# Substitutions in an antibody Fv against an HTH IS408-type domain-containing protein

Target, an HTH IS408-type domain-containing protein from Eubacteriales: MVNYREILRLNSLNYTQRQIAASVHSSRNTIREVLEVAAKAGIEWPLDEAATNEVLLATFYPGWNCQ

Starting Fv, numbered sequentially along its heavy (H:) and light (L:) chains: VH: EVKLLESGGGLVKPGGSLKLSCTASGITLDDQYMSWVRQIPEKRLEWVASITYEDSTYYPDSVAGRFTISRDNVRNILYLQMSSLRSEDTALYYCARRRRLSYWGQGTLVTVSS VL: DIVMTQAAFSNPVTLGTSASISCRSTKSLFSPPGFKNLYWYLQKPGQSPQLLIYQVSNRASGVPNRFSSSGSGTDFTLRISRVEAEDVGVYYCAQKVYLEFTFGGGTKLEIK

Predicted starting complex, target first:
């Protein structure tokens, strides 16, 4: 699963998308897409602990599951 | 460290056009959520444009269809193309970074007058 | 549309005492899963606005802990303990629930 929480946290610390991608072992395109969907949903760091990566997945991609 | 410098303001007649620039250093614009905000002298702040991480653009109704935000990632410059200018567009124009507008430039003054 | 309302002036305060600045929105700025879409900016005389507080209660980098903020979804208060001369300026509240950013009219902090 993509580490949505860590992407948002590192972005809040002014790391570049390339730096974030290396840190979370995801492509830069994945980082950009995650930041885009979070921005459109009004979601930004800090997040409380109830906003797990699973909750964020469901929020960013409603109805998406293992099909 | 992060620096945003606006330029391109000036005096323009109603109906005219003007292109503002925001030169960035200490960040790369191609991975940033960026905005333009204007300030009527000593008064209101009004958001006028945003460009997102995937280059989606958003505007309030007051400027929609007249203003276009864009960026040149090679030169690291954010633009605001303004057309069909009106006297009520007279303001100090700031560029600002991030969705929360965490850093603002110094502004460039646009005066729309006969 | 969400309208942000502030009084144009605070009650004048004595240096070293506390000040409060109020902000009201026409709709709740709280959104699931617990986001609080209220921001505070300070514009000191002759300067650009600067971010003070984001998401109601988080201080921006470099902002002293004597600045704090709280709110109830539509009613928000910025508090400044031990007001200093450098705190003079105009305080703006703002909202960004979705794509639009809307600012209050600003409140000028006055020192006696």
């Amino acid at each position: 699963m993509v580490n949505y929480r860590e992407i948002l946290r590192l972005n809040s610390l002014n790391y570049t998308q390339r730096q974030i991608a290396a840190s979370v072992h995801s492509s830069r395109n994945t980082i950009r897409e995650v930041l885009e969907v979070a921005a459109k949903a009004g979601i930004e760091w800090p997040l409380d602990e109830a906003a797990t990566n699973e909750v964020l997945l469901a929020t960013f991609y409603p109805g998406w599951n293992c099909q | 460290e992060v620096k945003l410098l606006e330029s391109g303001g000036g005096l323009v007649k109603p109906g005219g056009s003007l292109k503002l620039s925001c030169t960035a250093s200490g960040i790369t614009l191609d991975d940033q959520y960026m905005s333009w905000v204007r300030q009527i002298p000593e008064k209101r702040l009004e958001w006028v444009a945003s460009i997102t991480y995937e280059d989606s653009t958003y505007y309030p109704d007051s400027v929609a269809g007249r203003f276009t935000i864009s960026r040149d990632n090679v030169r690291n410059i954010l633009y605001l193309q303004m057309s069909s200018l009106r006297s009520e567009d007279t303001a100090l124009y700031y560029c600002a970074r991030r969705r929360r507008l965490s850093y603002w430039g110094q502004g460039t003054l646009v005066t729309v007058s006969s | 549309d969400i309208v942000m309302t502030q009084a144009a002036f605070s009650n004048p305060v004595t240096l070293g005492t506390s000040a409060s600045i109020s902000c009201r929105s026409t709709k709740s700025l709280f959104s699931p899963p617990g986001f609080k879409n209220l921001y505070w900016y300070l514009q000191k005389p002759g300067q650009s606005p600067q971010l003070l507080i984001y998401q109601v209660s988080n201080r921006a980098s470099g902002v002293p802990n004597r600045f704090s903020s709280s709110g109830s979804g539509t009613d928000f208060t910025l508090r400044i303990s031990r007001v200093e001369a450098e705190d003079v300026g105009v305080y703006y509240c703002a909202q960004k629930v979705y794509l639009e950013f809307t600012f209050g009219g600003g409140t000028k902090l006055e020192i006696k």

All structures here are predicted, and every binding outcome is computed from them rather than measured.

## H: threonine 52 to serine

Does removing a methyl group in CDR-H2 matter?

Prediction: The candidate is about level with its parent, the starting design, which is retained. Either hydroxyl hydrogen-bonds to target Glu36, so the methyl appears dispensable.

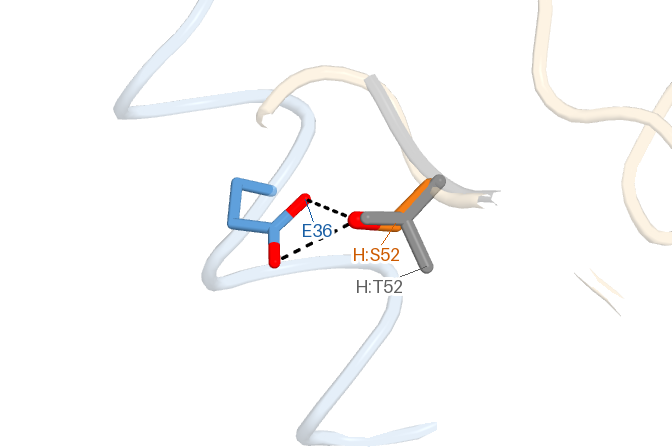
H: threonine 52 to serine beside target Glu36, with the old side chain gray, the new one orange and the target blue. Each close-up shows one of several predicted models, with close polar atoms joined by dashes; the text goes by what most predictions agree on, which may be fewer bonds.

## H: aspartate 55 to glycine and arginine 98 to glycine

What follows from deleting two charged side chains?

Prediction: A large predicted loss. In the parent, H:Arg98 of CDR-H3 hydrogen-bonds to target Asn14 and the Asn11 backbone, while H:Asp55 has no stable contact. The candidate cannot be placed reliably, leaving the cause open.

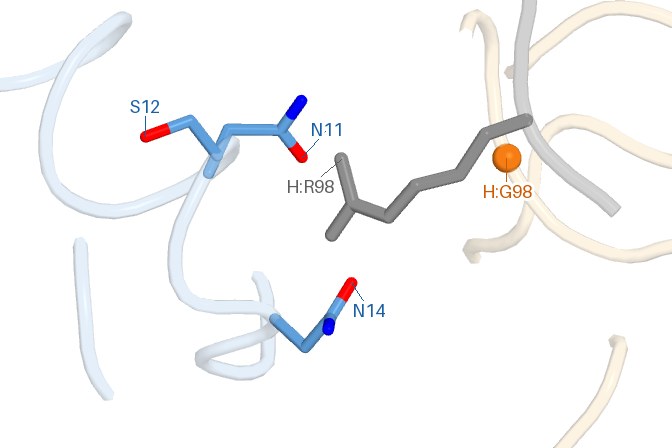
H: arginine 98 to glycine, with target Asn11, Ser12 and Asn14.

## H: serine 56 to histidine and arginine 98 to tryptophan; L: asparagine 58 to aspartate and tyrosine 98 to phenylalanine

How do these substitutions across four loops fare?

Prediction: Computed binding goes down sharply. The parent's residues meet target Glu36 (H:Ser56), Asn11 and Asn14 (H:Arg98), Pro46 (L:Asn58) and, faintly, Lys40 (L:Tyr98). No trustworthy model shows what their replacements do.

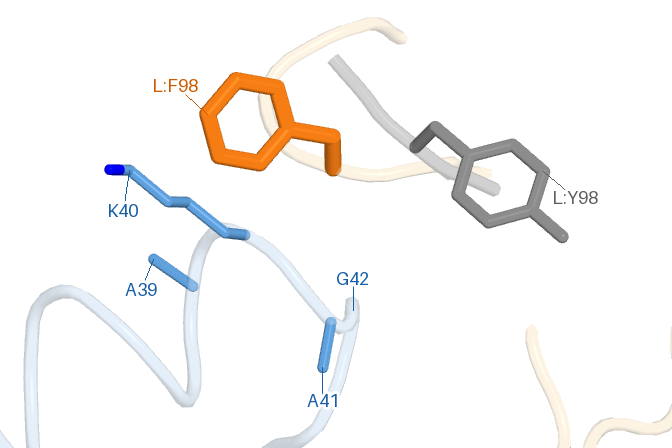
L: tyrosine 98 to phenylalanine, with target Ala39 through Gly42.

## H: aspartate 30 to asparagine and tyrosine 53 to phenylalanine; L: tyrosine 39 to leucine and tyrosine 98 to asparagine

What happens when an acid and three tyrosines are replaced?

Prediction: The candidate comes out behind. Neutral H:Asn30 loses the salt bridge to target Arg28, although H:Asp31 picks one up. L:Leu39 cannot make the tyrosine's hydrogen bond to target Glu44, and L:Asn98 drops a marginal contact. H:Phe53 preserves the ring's contacts. The lost polar interactions plausibly contribute.

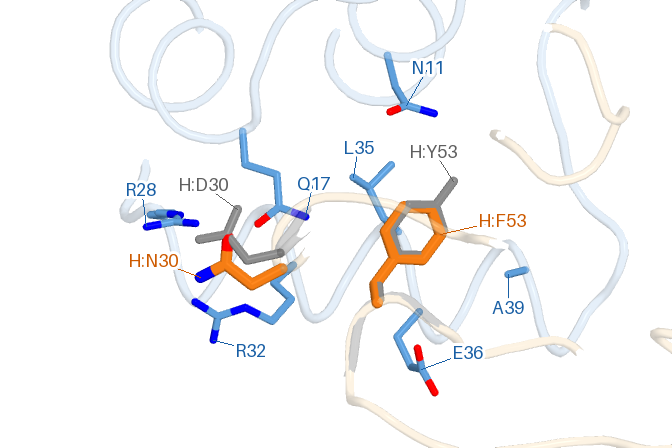
H: tyrosine 53 to phenylalanine and aspartate 30 to asparagine, with target residues including Arg28, Leu35 and Ala39.

## H: glutamate 54 to aspartate and arginine 100 to leucine

What comes of a shorter acid in CDR-H2 and a hydrocarbon side chain in CDR-H3?

Prediction: A large predicted loss, with the binding position uncertain. The parent's H:Glu54 rests against target Arg32 and Glu36, while H:Arg100 salt-bridges target Glu44 and hydrogen-bonds to the Trp45 backbone. Leucine's side chain can form neither bond, a possible but unisolated cause.

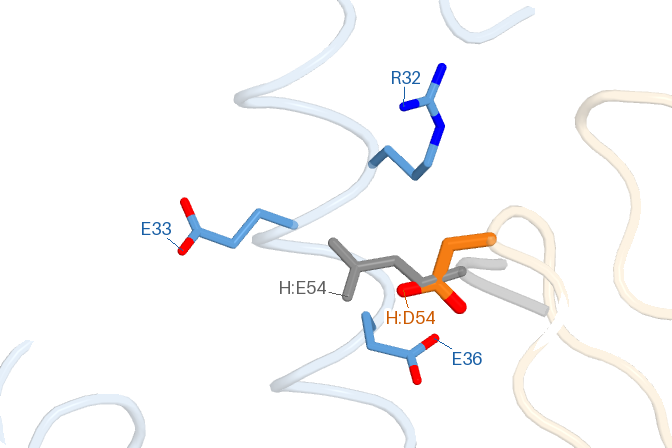
H: glutamate 54 to aspartate, overlaid on the parent's pose, with target Arg32, Glu33 and Glu36.

## H: aspartate 30 to glutamate; L: proline 33 to leucine

How does longer reach in CDR-H1 and CDR-L1 affect the design?

Prediction: Computed binding goes up, and this candidate becomes the parent. H:Glu30 keeps the salt bridge to target Arg28, and H:Asp31 adds another. Where L:Pro33 only grazes target Asp48, L:Leu33 lies against Ile43, Val55 and Thr59. Charge pairing, nonpolar contact or release of proline's backbone constraint could each help.

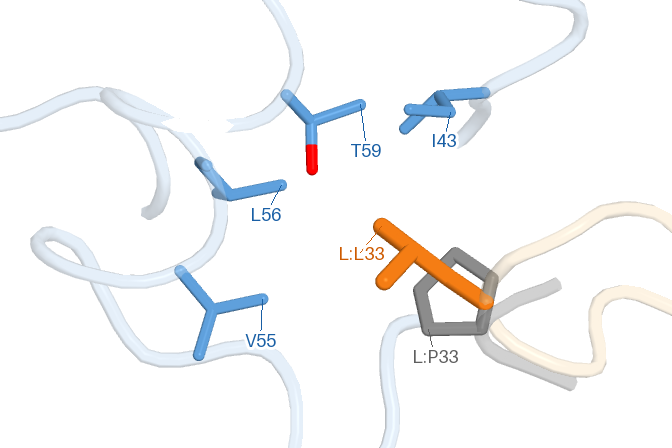
L: proline 33 to leucine, with target Ile43, Val55, Leu56 and Thr59.

## H: glutamate 54 to isoleucine; L: tyrosine 54 to arginine

What if CDR-H2 loses an acid while the light framework gains a base?

Prediction: The pair comes out behind. H:Ile54 removes a like charge near target Glu36 but loses the backbone hydrogen bond to it. L:Arg54 trades packing against target Pro46 for a bond to the Trp45 backbone, while H:Arg100 loses its bonds to Glu44 and Trp45. The arginines may compete for one site.

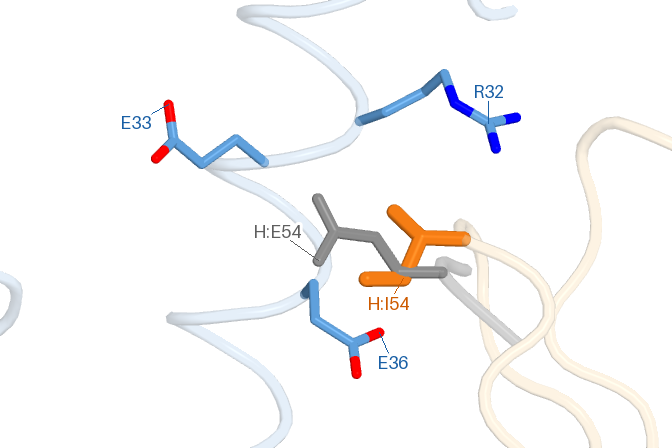
H: glutamate 54 to isoleucine, with target Arg32, Glu33 and Glu36.

## H: glutamine 32 to asparagine; L: asparagine 58 to tyrosine

Where do a shorter amide in CDR-H1 and a ring in CDR-L2 lead?

Prediction: To a predicted gain, and both carry forward. Neither amide at H:32 contacts the target steadily. L:Tyr58, like the asparagine, sits against target Pro46. Aromatic faces suit proline rings, which may explain the result, though the substitutions are not tested separately.

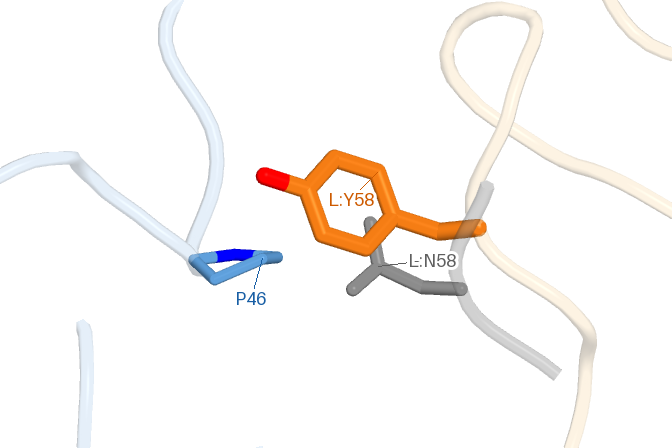
L: asparagine 58 to tyrosine, with target Pro46.

## H: aspartate 31 to asparagine and tyrosine 53 to phenylalanine; L: leucine 33 to phenylalanine and tyrosine 54 to leucine

How does this less polar combination compare?

Prediction: It comes out far behind. H:Asn31 loses the salt bridge to target Arg28 and the hydrogen bond to the Gln17 backbone. H:Phe53 lacks the bond that this parent's tyrosine makes to target Asn11. L:Phe33 keeps target Thr59 but loses Ile43, while L:Leu54 still meets Pro46. Several losses probably add up.

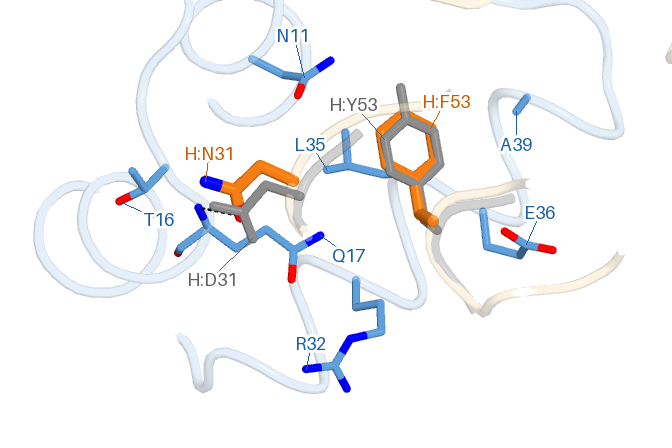
H: tyrosine 53 to phenylalanine and aspartate 31 to asparagine, with target residues including Asn11, Gln17 and Leu35.

## H: serine 56 to leucine and arginine 98 to glutamine

What is the effect of replacing a hydroxyl and a positive charge?

Prediction: Computed binding goes down steeply. In the parent, H:Ser56 brushes target Glu36 and Lys40, and H:Arg98 bonds to the Asn11 backbone and touches Ser12. The new complex is too uncertain for contacts to explain the drop.

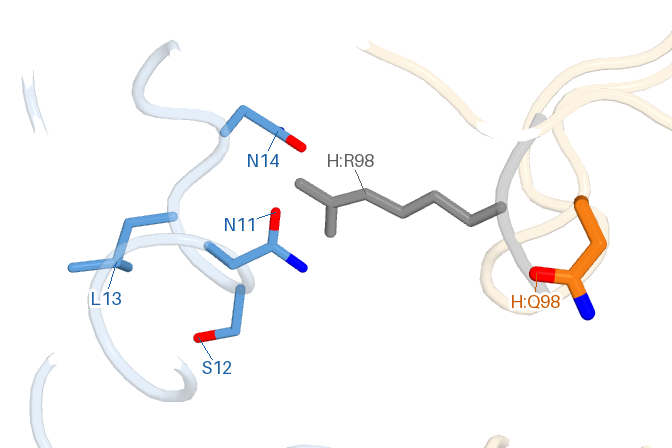
H: arginine 98 to glutamine, with target Asn11 through Asn14.

## L: asparagine 37 to serine

Does a smaller polar residue in CDR-L1 register?

Prediction: Computed binding is essentially unchanged, and the parent stays. Serine gives up only a glancing contact with target Gly42, while H:Ser56 regains its hydrogen bond to target Glu36.

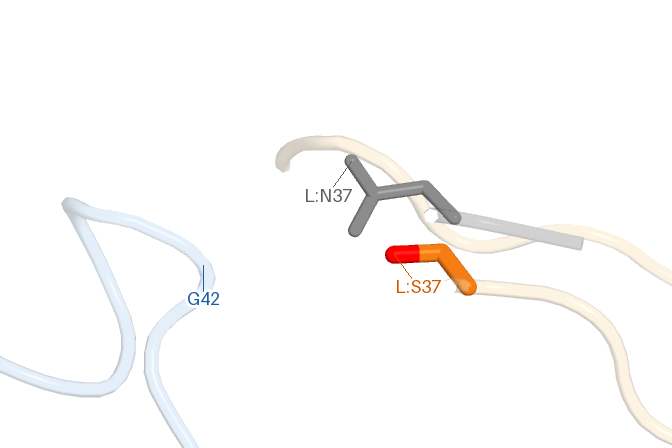
L: asparagine 37 to serine, with target Gly42.

## L: leucine 33 to serine

What if this nonpolar side chain becomes small and polar?

Prediction: Roughly a tie, so leucine stays. Leucine packs against target Ile43 and Thr59, whereas serine scarcely reaches Ile43. That packing apparently matters little, suggesting another source for the earlier gain from H:Glu30 with L:Leu33.

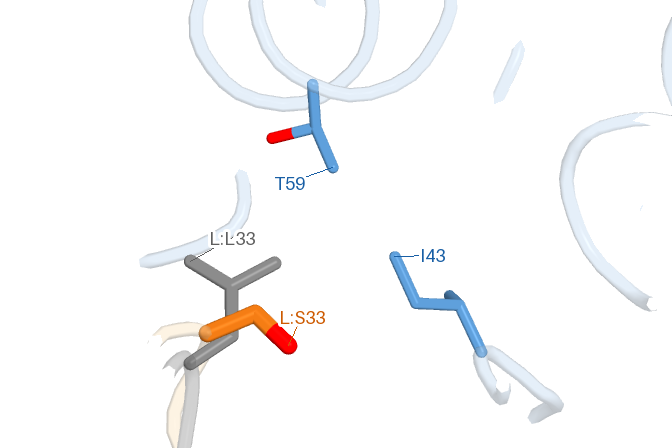
L: leucine 33 to serine, with target Ile43 and Thr59.

## H: tyrosine 53 to isoleucine; L: phenylalanine 35 to asparagine

How does the interface respond to replacing two aromatic rings?

Prediction: With a predicted loss. H:Ile53 keeps target Leu35 and gains Arg32, but loses Ala39 and the Asn11 hydrogen bond. L:Asn35 exchanges packing against target Ile43 and Leu47 for a bond to the Glu44 backbone. Either substitution could be responsible.

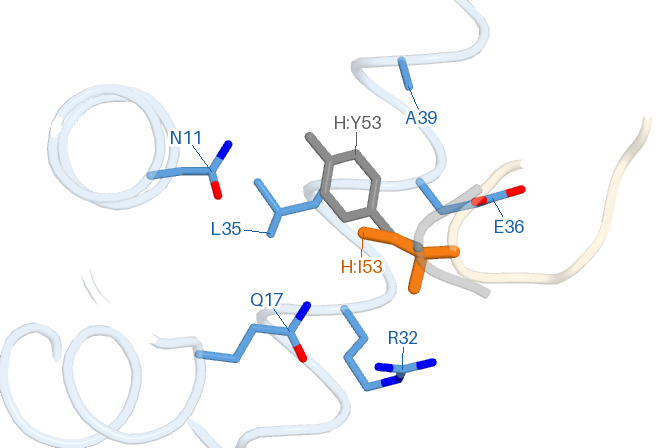
H: tyrosine 53 to isoleucine, with target residues including Asn11, Arg32, Leu35 and Ala39.

## H: aspartate 31 to serine; L: asparagine 37 to histidine

What do a hydroxyl in CDR-H1 and an imidazole in CDR-L1 do together?

Prediction: Computed binding goes down. H:Ser31 hydrogen-bonds to target Gln17 and Arg32, and L:His37 settles against Gly42. However, both H:31 and H:Glu30 lose their salt bridges to target Arg28, which the new contacts seem unable to offset.

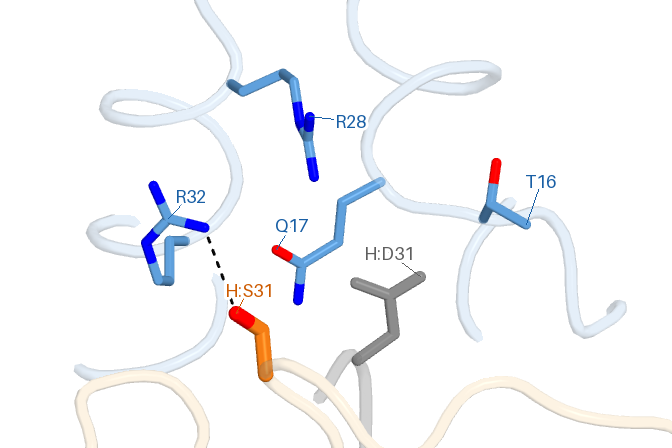
H: aspartate 31 to serine, with target Thr16, Gln17, Arg28 and Arg32.

## L: phenylalanine 35 to glutamine

How does a longer amide fare at this CDR-L1 position?

Prediction: It comes out ahead and becomes the parent. Glutamine gives up target Leu47 but keeps Ile43 while hydrogen-bonding to the Glu44 backbone. Its extra methylene may allow the packing that asparagine lacks. Elsewhere, L:Gln55 gains a hydrogen bond to target Glu44, and H:Ser56 one to Glu36.

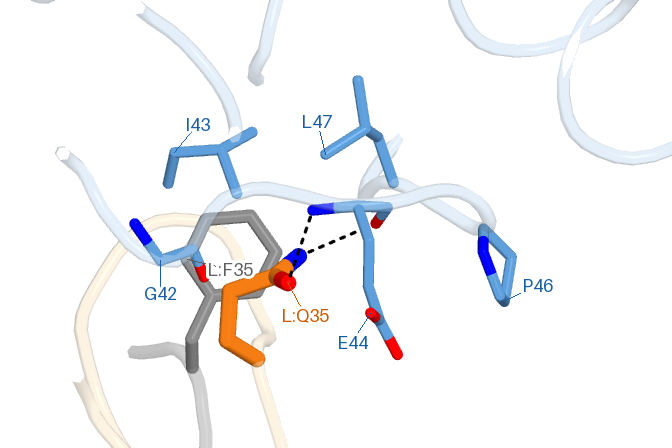
L: phenylalanine 35 to glutamine, with target residues including Ile43, Glu44 and Leu47.

## H: threonine 52 to serine, glutamate 54 to leucine and arginine 98 to glycine; L: tyrosine 98 to histidine

What results from changing CDR-H2, CDR-H3 and CDR-L3 at once?

Prediction: A predicted gain, and all four carry forward. H:Ser52 still bonds to target Glu36. H:Leu54 keeps the backbone bond to Glu36, extends packing to Glu33 and presumably relieves repulsion between acids. L:His98 turns a faint contact with target Lys40 into a hydrogen bond to its backbone.

These changes come with costs: H:Gly98 loses the bonds to target Asn11 and Asn14, and H:Arg99 its salt bridge to Glu44. No single substitution can take the credit, but H:Arg98 is evidently dispensable in this setting, despite the earlier losses in candidates that replace it.

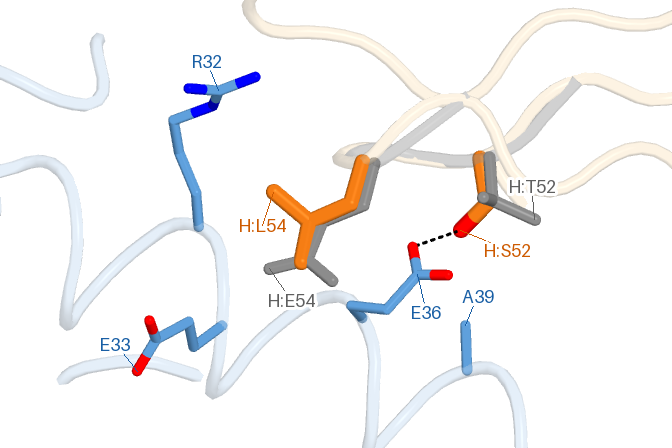
H: glutamate 54 to leucine and threonine 52 to serine, with target Arg32, Glu33, Glu36 and Ala39.

## L: glycine 34 to lysine

What does an added positive charge in CDR-L1 do?

Prediction: Computed binding holds about steady, and the parent is kept. Glycine hardly meets target Asp48, whereas lysine rests against it and forms a salt bridge. The cost of desolvating and ordering a flexible side chain may cancel the benefit.

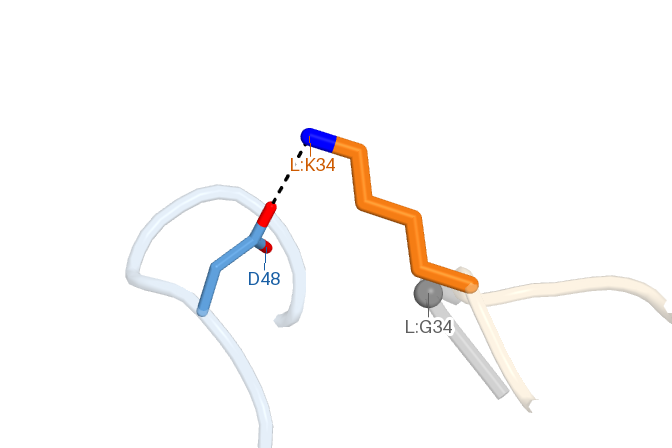
L: glycine 34 to lysine, with target Asp48.

## The resulting design and the target's preferences

The best design comes out far ahead of the start in the prediction. It carries H:Glu30, H:Asn32, H:Ser52, H:Leu54, H:Gly98, L:Leu33, L:Gln35, L:Tyr58 and L:His98.

Its sequence: VH: EVKLLESGGGLVKPGGSLKLSCTASGITLEDNYMSWVRQIPEKRLEWVASISYLDSTYYPDSVAGRFTISRDNVRNILYLQMSSLRSEDTALYYCARGRRLSYWGQGTLVTVSS VL: DIVMTQAAFSNPVTLGTSASISCRSTKSLFSPLGQKNLYWYLQKPGQSPQLLIYQVSYRASGVPNRFSSSGSGTDFTLRISRVEAEDVGVYYCAQKVHLEFTFGGGTKLEIK

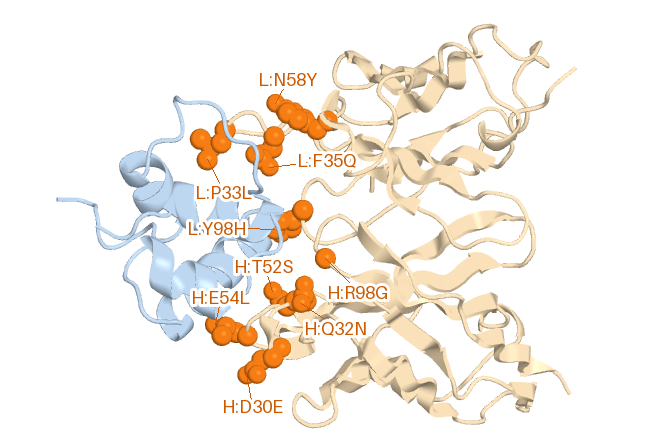
The final complex, with the target pale blue, the binder pale orange and side chains that differ from the start as orange spheres.

On the heavy chain, the predictions favor acids at H:30 and H:31 facing target Arg28. Around target Glu36 they favor small hydroxyl residues at H:52 and H:56, with leucine at H:54. Tyrosine at H:53 offers both a ring for target Leu35 and a hydrogen bond for Asn11, while H:Arg97 bonds to Asn14.

Along target Ile43 to Pro46, they favor hydrogen-bond donors combined with packing: H:Arg100, L:Gln35, L:Tyr39 and L:Gln55 around Glu44, and L:Tyr58 against Pro46. Only L:Gln35 produces a gain as a lone substitution, so the other preferences are inferred from combinations and contacts.

The predictions argue against neutralizing the CDR-H1 acids, replacing H:Tyr53 or H:Arg100, or placing a rival arginine at L:54. A contact alone does not ensure a predicted gain, as the packing at L:33 and the salt bridge at L:34 show.